# Ranking antibody variants against a Geodermatophilaceae anti-sigma factor

The starting design was an antibody Fv set against an anti-sigma regulatory factor (a Ser/Thr protein kinase) from Geodermatophilaceae. All structures and binding effects described here were computed, and none was measured at the bench.

Target sequence: MALWQPAPSPSGFRELWCQELHSLAELAKLRARLRASLTGSATVIHPEREHWSERVVLIADELASNALRHGGAPVAAALGHAGSQRLLAVSDSSMEVPPMPAQGRDPGLGGFGLYLVADLSSSHGWYRERGTKTVWAVIDADD

Starting design: VH: QVQLVQSGAEVKKPGASVKVSCKAFGYDFSAYEMHWVRQAPGQGLEWVGWIHAGNGDTNYAQKFQGRVTMTRDTSISTAYMELSRLRSDDTAVYYCARMTVFDKSLDIWGQGTMVTVSS VL: DIQMTQSPSSVSASVGDRVTIACRASESISNYLNWYQQRPGKAPQLLIYAASYLESGVPSRFSGSGSGTDFTLTINSLQPEDFATYYCQQSYSDDSTFGGGTKLEIK

This is the structural model for those sequences.
Amino acid sequence: MALWQPAPSPSGFRELWCQELHSLAELAKLRARLRASLTGSATVIHPEREHWSERVVLIADELASNALRHGGAPVAAALGHAGSQRLLAVSDSSMEVPPMPAQGRDPGLGGFGLYLVADLSSSHGWYRERGTKTVWAVIDADD
Amino acid sequence: QVQLVQSGAEVKKPGASVKVSCKAFGYDFSAYEMHWVRQAPGQGLEWVGWIHAGNGDTNYAQKFQGRVTMTRDTSISTAYMELSRLRSDDTAVYYCARMTVFDKSLDIWGQGTMVTVSS
Amino acid sequence: DIQMTQSPSSVSASVGDRVTIACRASESISNYLNWYQQRPGKAPQLLIYAASYLESGVPSRFSGSGSGTDFTLTINSLQPEDFATYYCQQSYSDDSTFGGGTKLEIK
């Protein structure tokens, strides 16, 4: 299992919002905001949209919890869109520590979610910039 | 409504300092960089620098190193730019603008603050 | 320090004309190139981001193209409200820079 490769996020995503996170307690608010942003289309059939939106929420929850547990403050999460695609990005101040899938003795402290993110996203990566590390994932809507 | 509201016009003498404020409304101030851009009368746009509102990190254009200081107060969602040792060629409108996270664009601008430096 | 060269510095055109404005970077900036419109007496407004993507509310007669070092802004079927100055800006490096601007005058 290889480390996540450094790569910039794809361009062309219109930013919907970015929000600072101070603690794990704020993840419920983040999930609620994501669901509100993802279900704003009145024309989408409910069951398919619900599966897609929960996949996005799961990825965001995993990226944000990883940053809050293992990254340095400030931590922020951002959502963007391009057509039916969504871009999730989570930043923290631990620039020298790349995102690492869990290996060895402490799989439950994080890293298993990064395998999940890699599996559920159409592309993913991370980069350093301006005193921060950003981990990102693109999620396509299922047909 | 997302907007940036700047402090009022200033008239200064050469050698003085000026501090311009920029108050953010309608978004999470601490999640974004605030950029400062100036425009001398009849001239183009000139980038001055940025501050990250969350962590306070700054980056200044080389031309302004040693004369500019950018700060913020997250409790009132306000960014500041202070320019010292003013010269007549610092006469300009100073804008604050928010940098987007994904495509790094200045999507929201303040109304501008005219700073006039004259003897 | 990435220098942005914008041309022409000014142009006069009639309503209905097609106008093209060029912007060249001194080194590759990928697609981190933005275009701003500034009407007289107003703050700049974002027009195009990531070289080719229109900001919300921007009319479809505006388009952007290019990558790397050479970029263009095109206005098809010029309208009276398009009288303004246009600036390109690179956001590739930490030290952002603007082009010199193009003043568009409507005849």

Residues are numbered sequentially along each chain, without an antibody numbering scheme.

The heavy chain lay across the target's strands. In CDR-H3, F102 rested against target E15, A78, L79, G80, L87 and A89, while CDR-H1 followed target C18 to E20. Heavy-chain E33 and W50 and light-chain D94 gathered around the target loop residue R130, and the light chain also reached target S11 and G12.

Each candidate was made from the incumbent, the best design so far, and compared with it.

## Heavy-chain D103->P

D103, in CDR-H3, hydrogen-bonded to the backbone of target G12 and F13. With proline there, predicted binding was reduced. P103 only grazed target F13, and light-chain Y49 lost contact with target G12. Proline has no polar side chain and restricts the backbone, either of which could explain the loss.

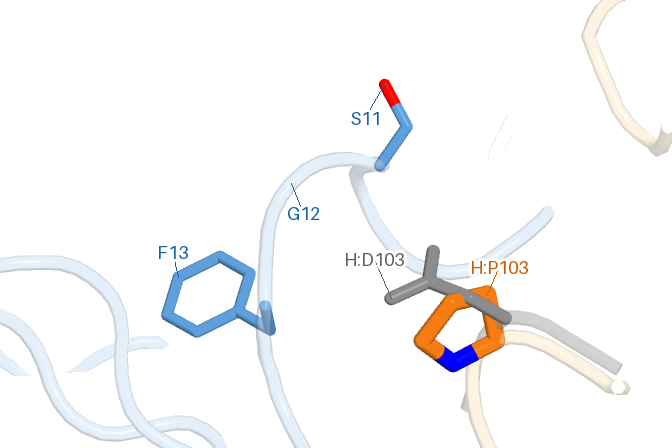
Heavy-chain D103->P beside target S11, G12 and F13, with the old side chain gray, the new one orange and target residues blue. Only one of the repeated predictions is pictured each time, with dashes for its possible hydrogen bonds; the text goes by what most predictions agree on, which may be fewer bonds.

## Heavy-chain E33->Y

E33, in CDR-H1, formed a salt bridge with target R130. The predicted effect of tyrosine was positive, and this candidate became the incumbent. Y33 made no consistent target contact, so the contacts did not explain the gain, but the salt bridge was evidently dispensable.

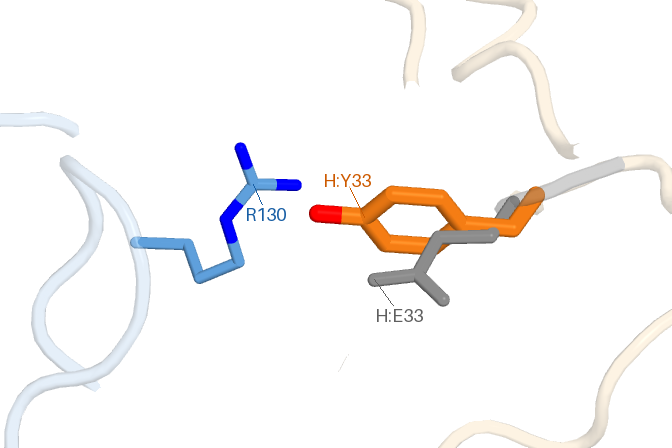
Heavy-chain E33->Y near target R130.

## Heavy-chain N55->F and light-chain S56->N

Heavy-chain N55, in CDR-H2, brushed target P74, and light-chain S56, in CDR-L2, just reached target R14. Mutating both sharply reduced predicted binding. F55 lay against target P74 and T132, while N56 stayed at the margin of R14. The bulky ring may have fitted poorly, although the two mutations' effects could not be separated.

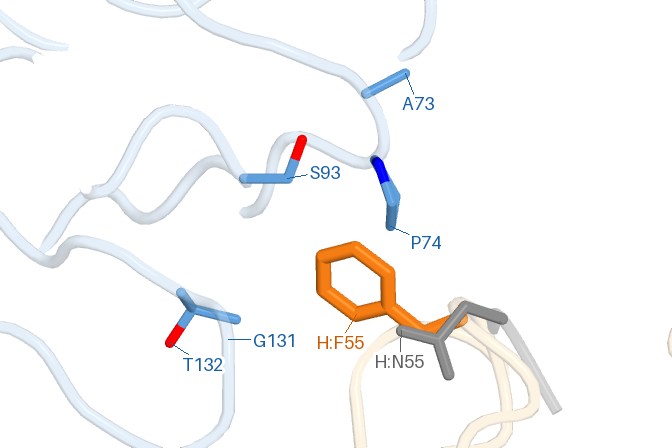
Heavy-chain N55->F with target P74, T132 and their neighbours.

## Heavy-chain Y33->F and F102->I

Y33 had no regular partner on the target, whereas F102 covered the largely hydrophobic patch around target A78, L79 and L87. Together these mutations improved predicted binding, and both were carried forward.

F33 now leaned on target R130. I102 kept the backbone hydrogen bond to target E15 and much of the patch, giving up G80 and A89 but reaching F13. Heavy-chain M99 also met R130, while light-chain D94 lost its salt bridge to it. A smaller, branched side chain may have let CDR-H3 settle closer, but neither mutation can be credited alone.

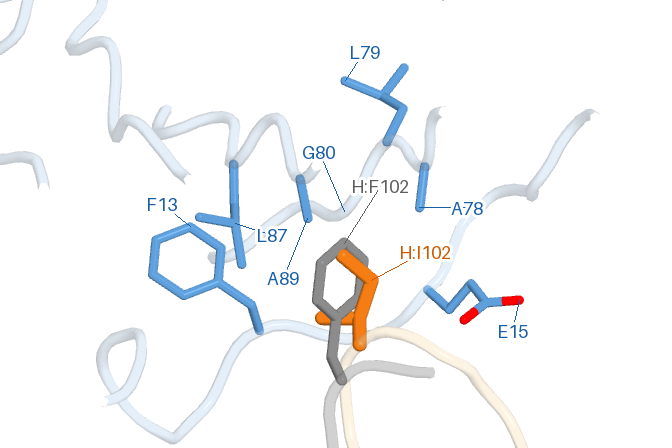
Heavy-chain F102->I among target F13, E15, A78, L79 and L87.

## Heavy-chain D103->F

In the new incumbent, D103 formed a salt bridge with target R14 and a hydrogen bond to the backbone of target E15. Phenylalanine had a strongly negative predicted effect. The antibody could no longer be placed reliably, plausibly because a large nonpolar ring could replace neither polar interaction.

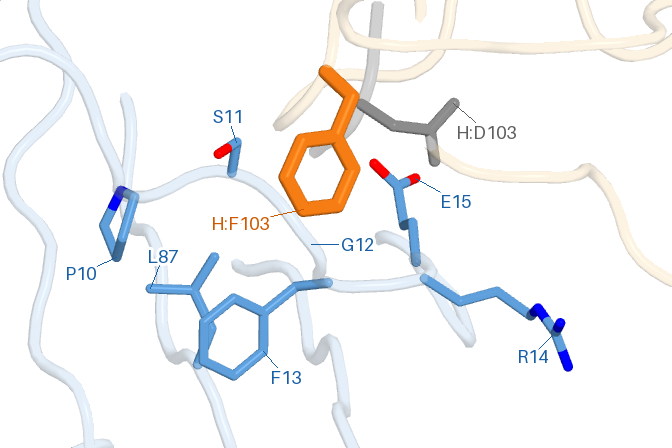
Heavy-chain D103->F with target P10 through E15 and L87.

## Heavy-chain N55->M

N55 rested against target P74. Methionine left predicted binding essentially unchanged, so the incumbent stayed. M55 touched both P74 and T132 of the target, as phenylalanine had, suggesting that extra nonpolar contact here was worth little.

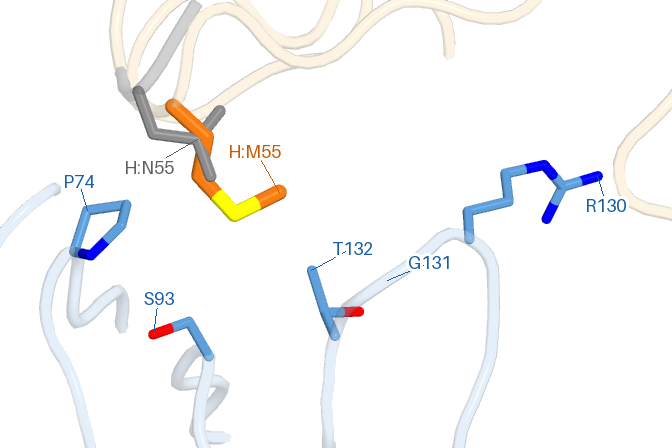
Heavy-chain N55->M near target P74 and T132.

## Heavy-chain S30->R

S30, in CDR-H1, made only glancing contact with target E20. Predicted binding was about the same with arginine, which was not kept. R30 formed a salt bridge with E20, while heavy-chain A31 lost its contact with that residue. The two changes may have cancelled, and surface salt bridges often add little because water competes for the charges.

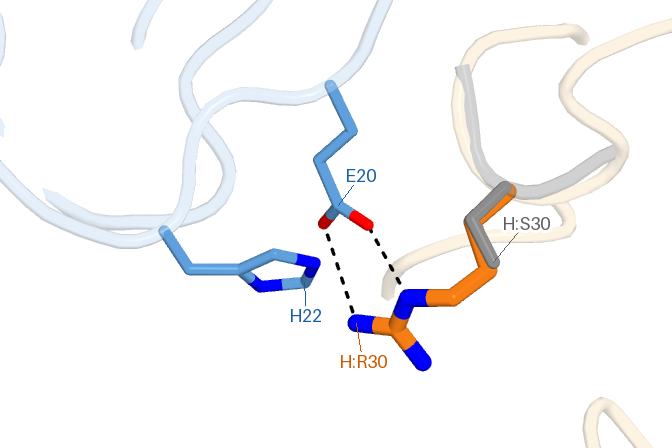
Heavy-chain S30->R beside target E20 and H22.

## Heavy-chain Y32->W

Y32, in CDR-H1, lay against target E15 and C18, hydrogen-bonding to E15 and to the C18 backbone. Tryptophan reduced predicted binding. W32 touched the same residues but made neither hydrogen bond, and heavy-chain V101 lost contact with C18. The tyrosine hydroxyl probably supplied something that a larger ring could not.

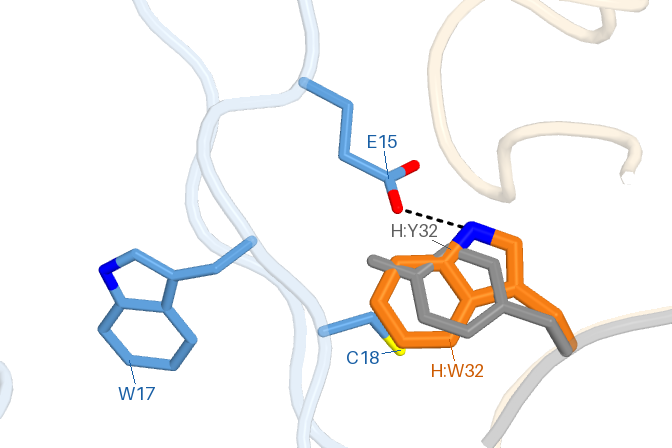
Heavy-chain Y32->W with target E15, W17 and C18.

## Heavy-chain M99->D and light-chain D94->E

Heavy-chain M99, in CDR-H3, and light-chain D94, in CDR-L3, both touched target R130, and D94 also hydrogen-bonded to its backbone. The pair's predicted effect was strongly negative. No dependable arrangement of the complex emerged, so there were no new contacts to interpret. Burying a charge in place of methionine may have been costly, or the longer glutamate may have missed the backbone bond.

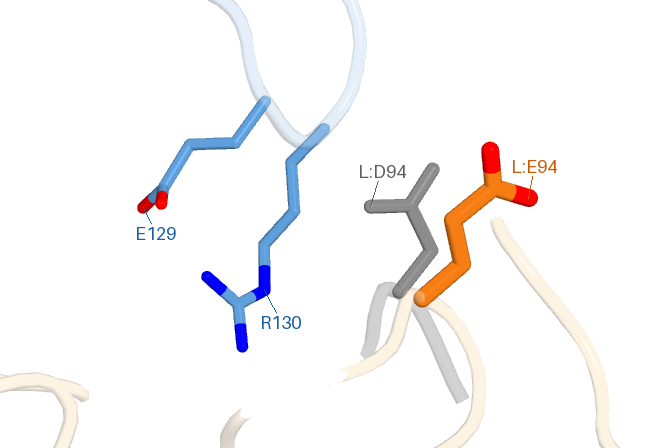
Light-chain D94->E near target E129 and R130, with the variant superimposed on the earlier design's pose.

## Light-chain D94->G

This mutation removed the side chain that lay against target R130 and bonded to its backbone. Predicted binding was reduced. G94 had no lasting target contact, heavy-chain M99 and light-chain S91 lost interactions with R130, and heavy-chain K104 no longer packed against target Y127. The aspartate seemed to help organize this whole corner.

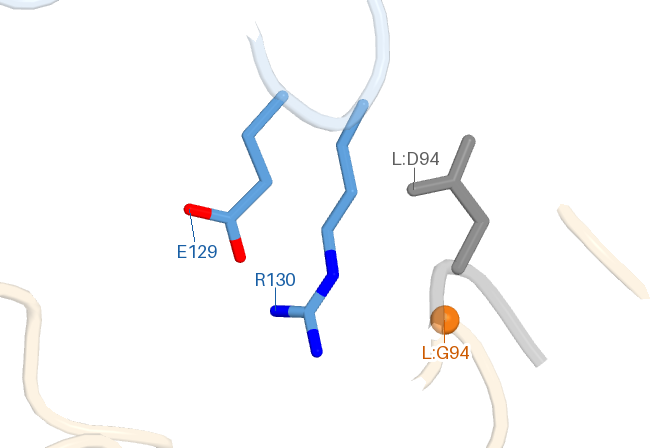
Light-chain D94->G beside target E129 and R130.

## Heavy-chain D28->Y and D103->M

D28, in CDR-H1, touched target Q19 and bonded to the backbone of target E20, close to that residue's like charge. D103 held target R14 and the E15 backbone. Replacing both greatly reduced predicted binding, and the antibody's placement became uncertain. Losing D103 was a likely cause, given the earlier mutations there, while the contribution of Y28 remained unknown.

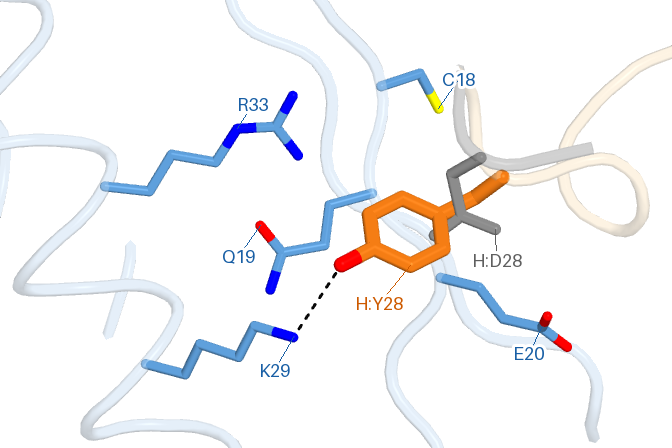
Heavy-chain D28->Y near target C18, Q19 and E20.

## Heavy-chain S30->T

S30 sat at the fringe of target E20. Threonine made no appreciable difference to predicted binding, and serine was retained. T30 hydrogen-bonded to E20, while heavy-chain I102 lost contact with target L79. As with arginine, a new polar interaction at this edge apparently brought no net benefit.

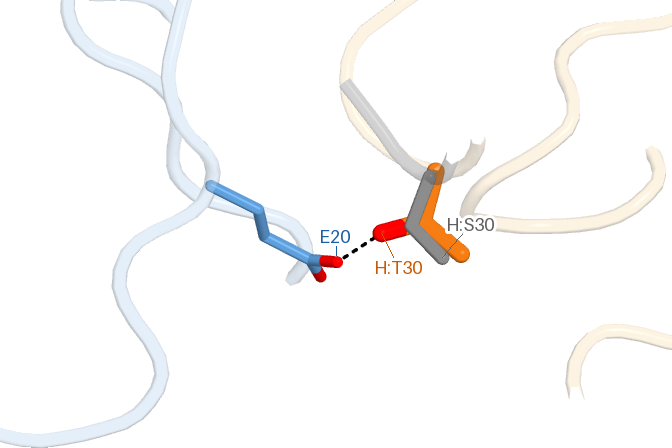
Heavy-chain S30->T next to target E20.

## Light-chain N31->D

N31, in CDR-L1, hydrogen-bonded to target S11. With aspartate, predicted binding was effectively unchanged, and the incumbent stood. D31 kept the bond, although heavy-chain I102 again lost contact with target L79. The similarly shaped amide and carboxylate seemed to serve equally well.

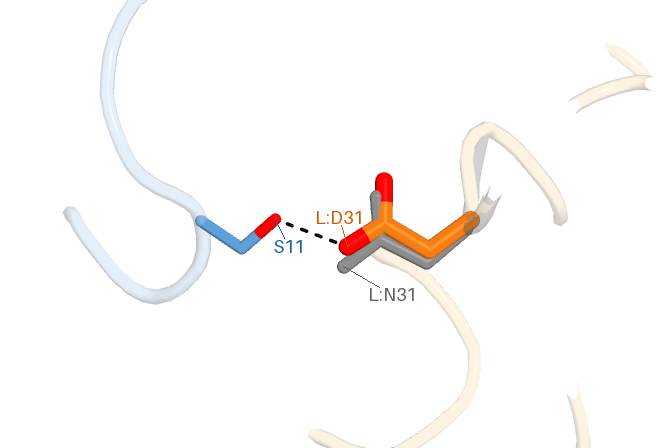
Light-chain N31->D next to target S11.

## Heavy-chain V101->R

V101, in CDR-H3, touched target C18 and A78 and bonded through its backbone to target E15. Arginine improved predicted binding, making this candidate the incumbent. R101 kept the E15 bond and the C18 contact, gave up A78 and gained a hydrogen bond to target S91. Its long stem probably preserved packing while carrying a polar tip to a partner beyond valine's reach.

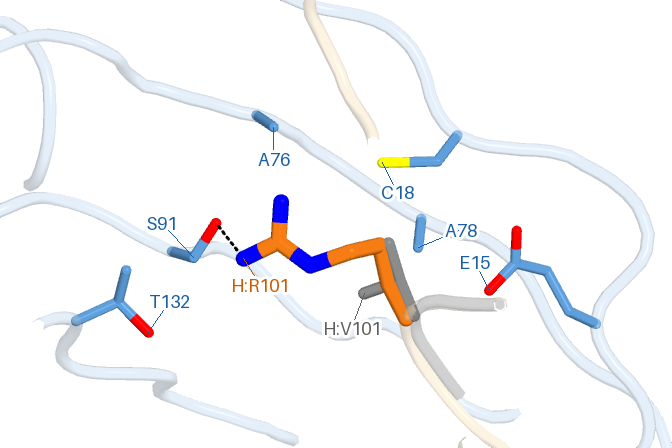
Heavy-chain V101->R among target E15, C18, A78 and S91.

## Light-chain D94->Y

D94 still lay against target R130 and bonded to its backbone. For tyrosine, the predicted effect was negative. Y94 rested on target E129 instead. Heavy-chain N59 gained a hydrogen bond to R130, but heavy-chain F33 and M99 lost their contacts with it, and heavy-chain K104 lost its bond to target Y127. As with glycine, replacing the aspartate appeared to unsettle its neighbours.

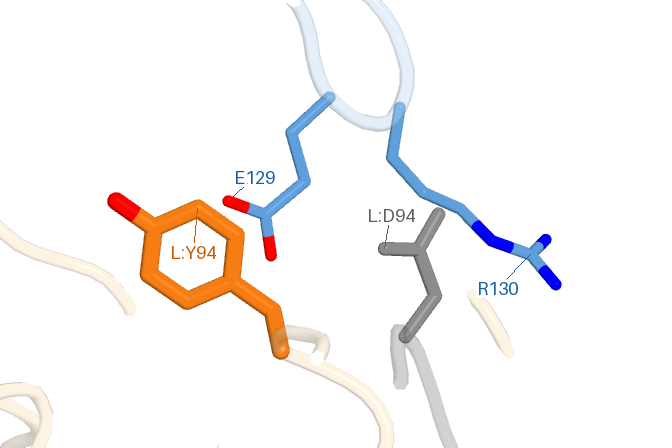
Light-chain D94->Y beside target E129 and R130.

## The final design

The best design was the V101->R candidate, which differed from the start by heavy-chain E33->F, V101->R and F102->I. Its predicted binding was greatly improved over the start, and its interface was modelled with confidence.

Final sequence: VH: QVQLVQSGAEVKKPGASVKVSCKAFGYDFSAYFMHWVRQAPGQGLEWVGWIHAGNGDTNYAQKFQGRVTMTRDTSISTAYMELSRLRSDDTAVYYCARMTRIDKSLDIWGQGTMVTVSS VL: DIQMTQSPSSVSASVGDRVTIACRASESISNYLNWYQQRPGKAPQLLIYAASYLESGVPSRFSGSGSGTDFTLTINSLQPEDFATYYCQQSYSDDSTFGGGTKLEIK

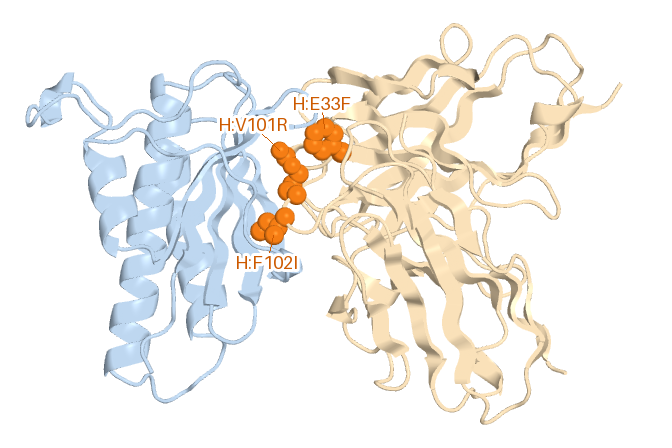
The whole final complex, with the target pale blue, the binder pale orange and the side chains that differ from the start as orange spheres.

## What this target wants from a binder

The predictions favored an interface centred on heavy-chain CDR-H3. They preferred a long side chain with a polar tip at 101, reaching target S91, and aspartate at 103, engaging target R14 and the E15 backbone. Between them, a hydrophobic residue at 102 covered the target patch around A78 and L87, with isoleucine favored when paired with heavy-chain F33. In CDR-H1, Y32 supplied both a ring and hydrogen bonds to target E15 and C18.

Around target R130, the favored arrangement combined nonpolar packing from heavy-chain F33, W50 and M99 with a hydrogen bond from light-chain D94 to the target backbone. No salt bridge to that arginine was needed.

The predictions argued against replacing heavy-chain Y32 or D103, or light-chain D94. Heavy-chain M99->D and N55->F also warranted caution, although each was tested only alongside another mutation. Single mutations at heavy-chain 30 and 55 and light-chain 31 were tolerated without predicted gain, even when they added a contact.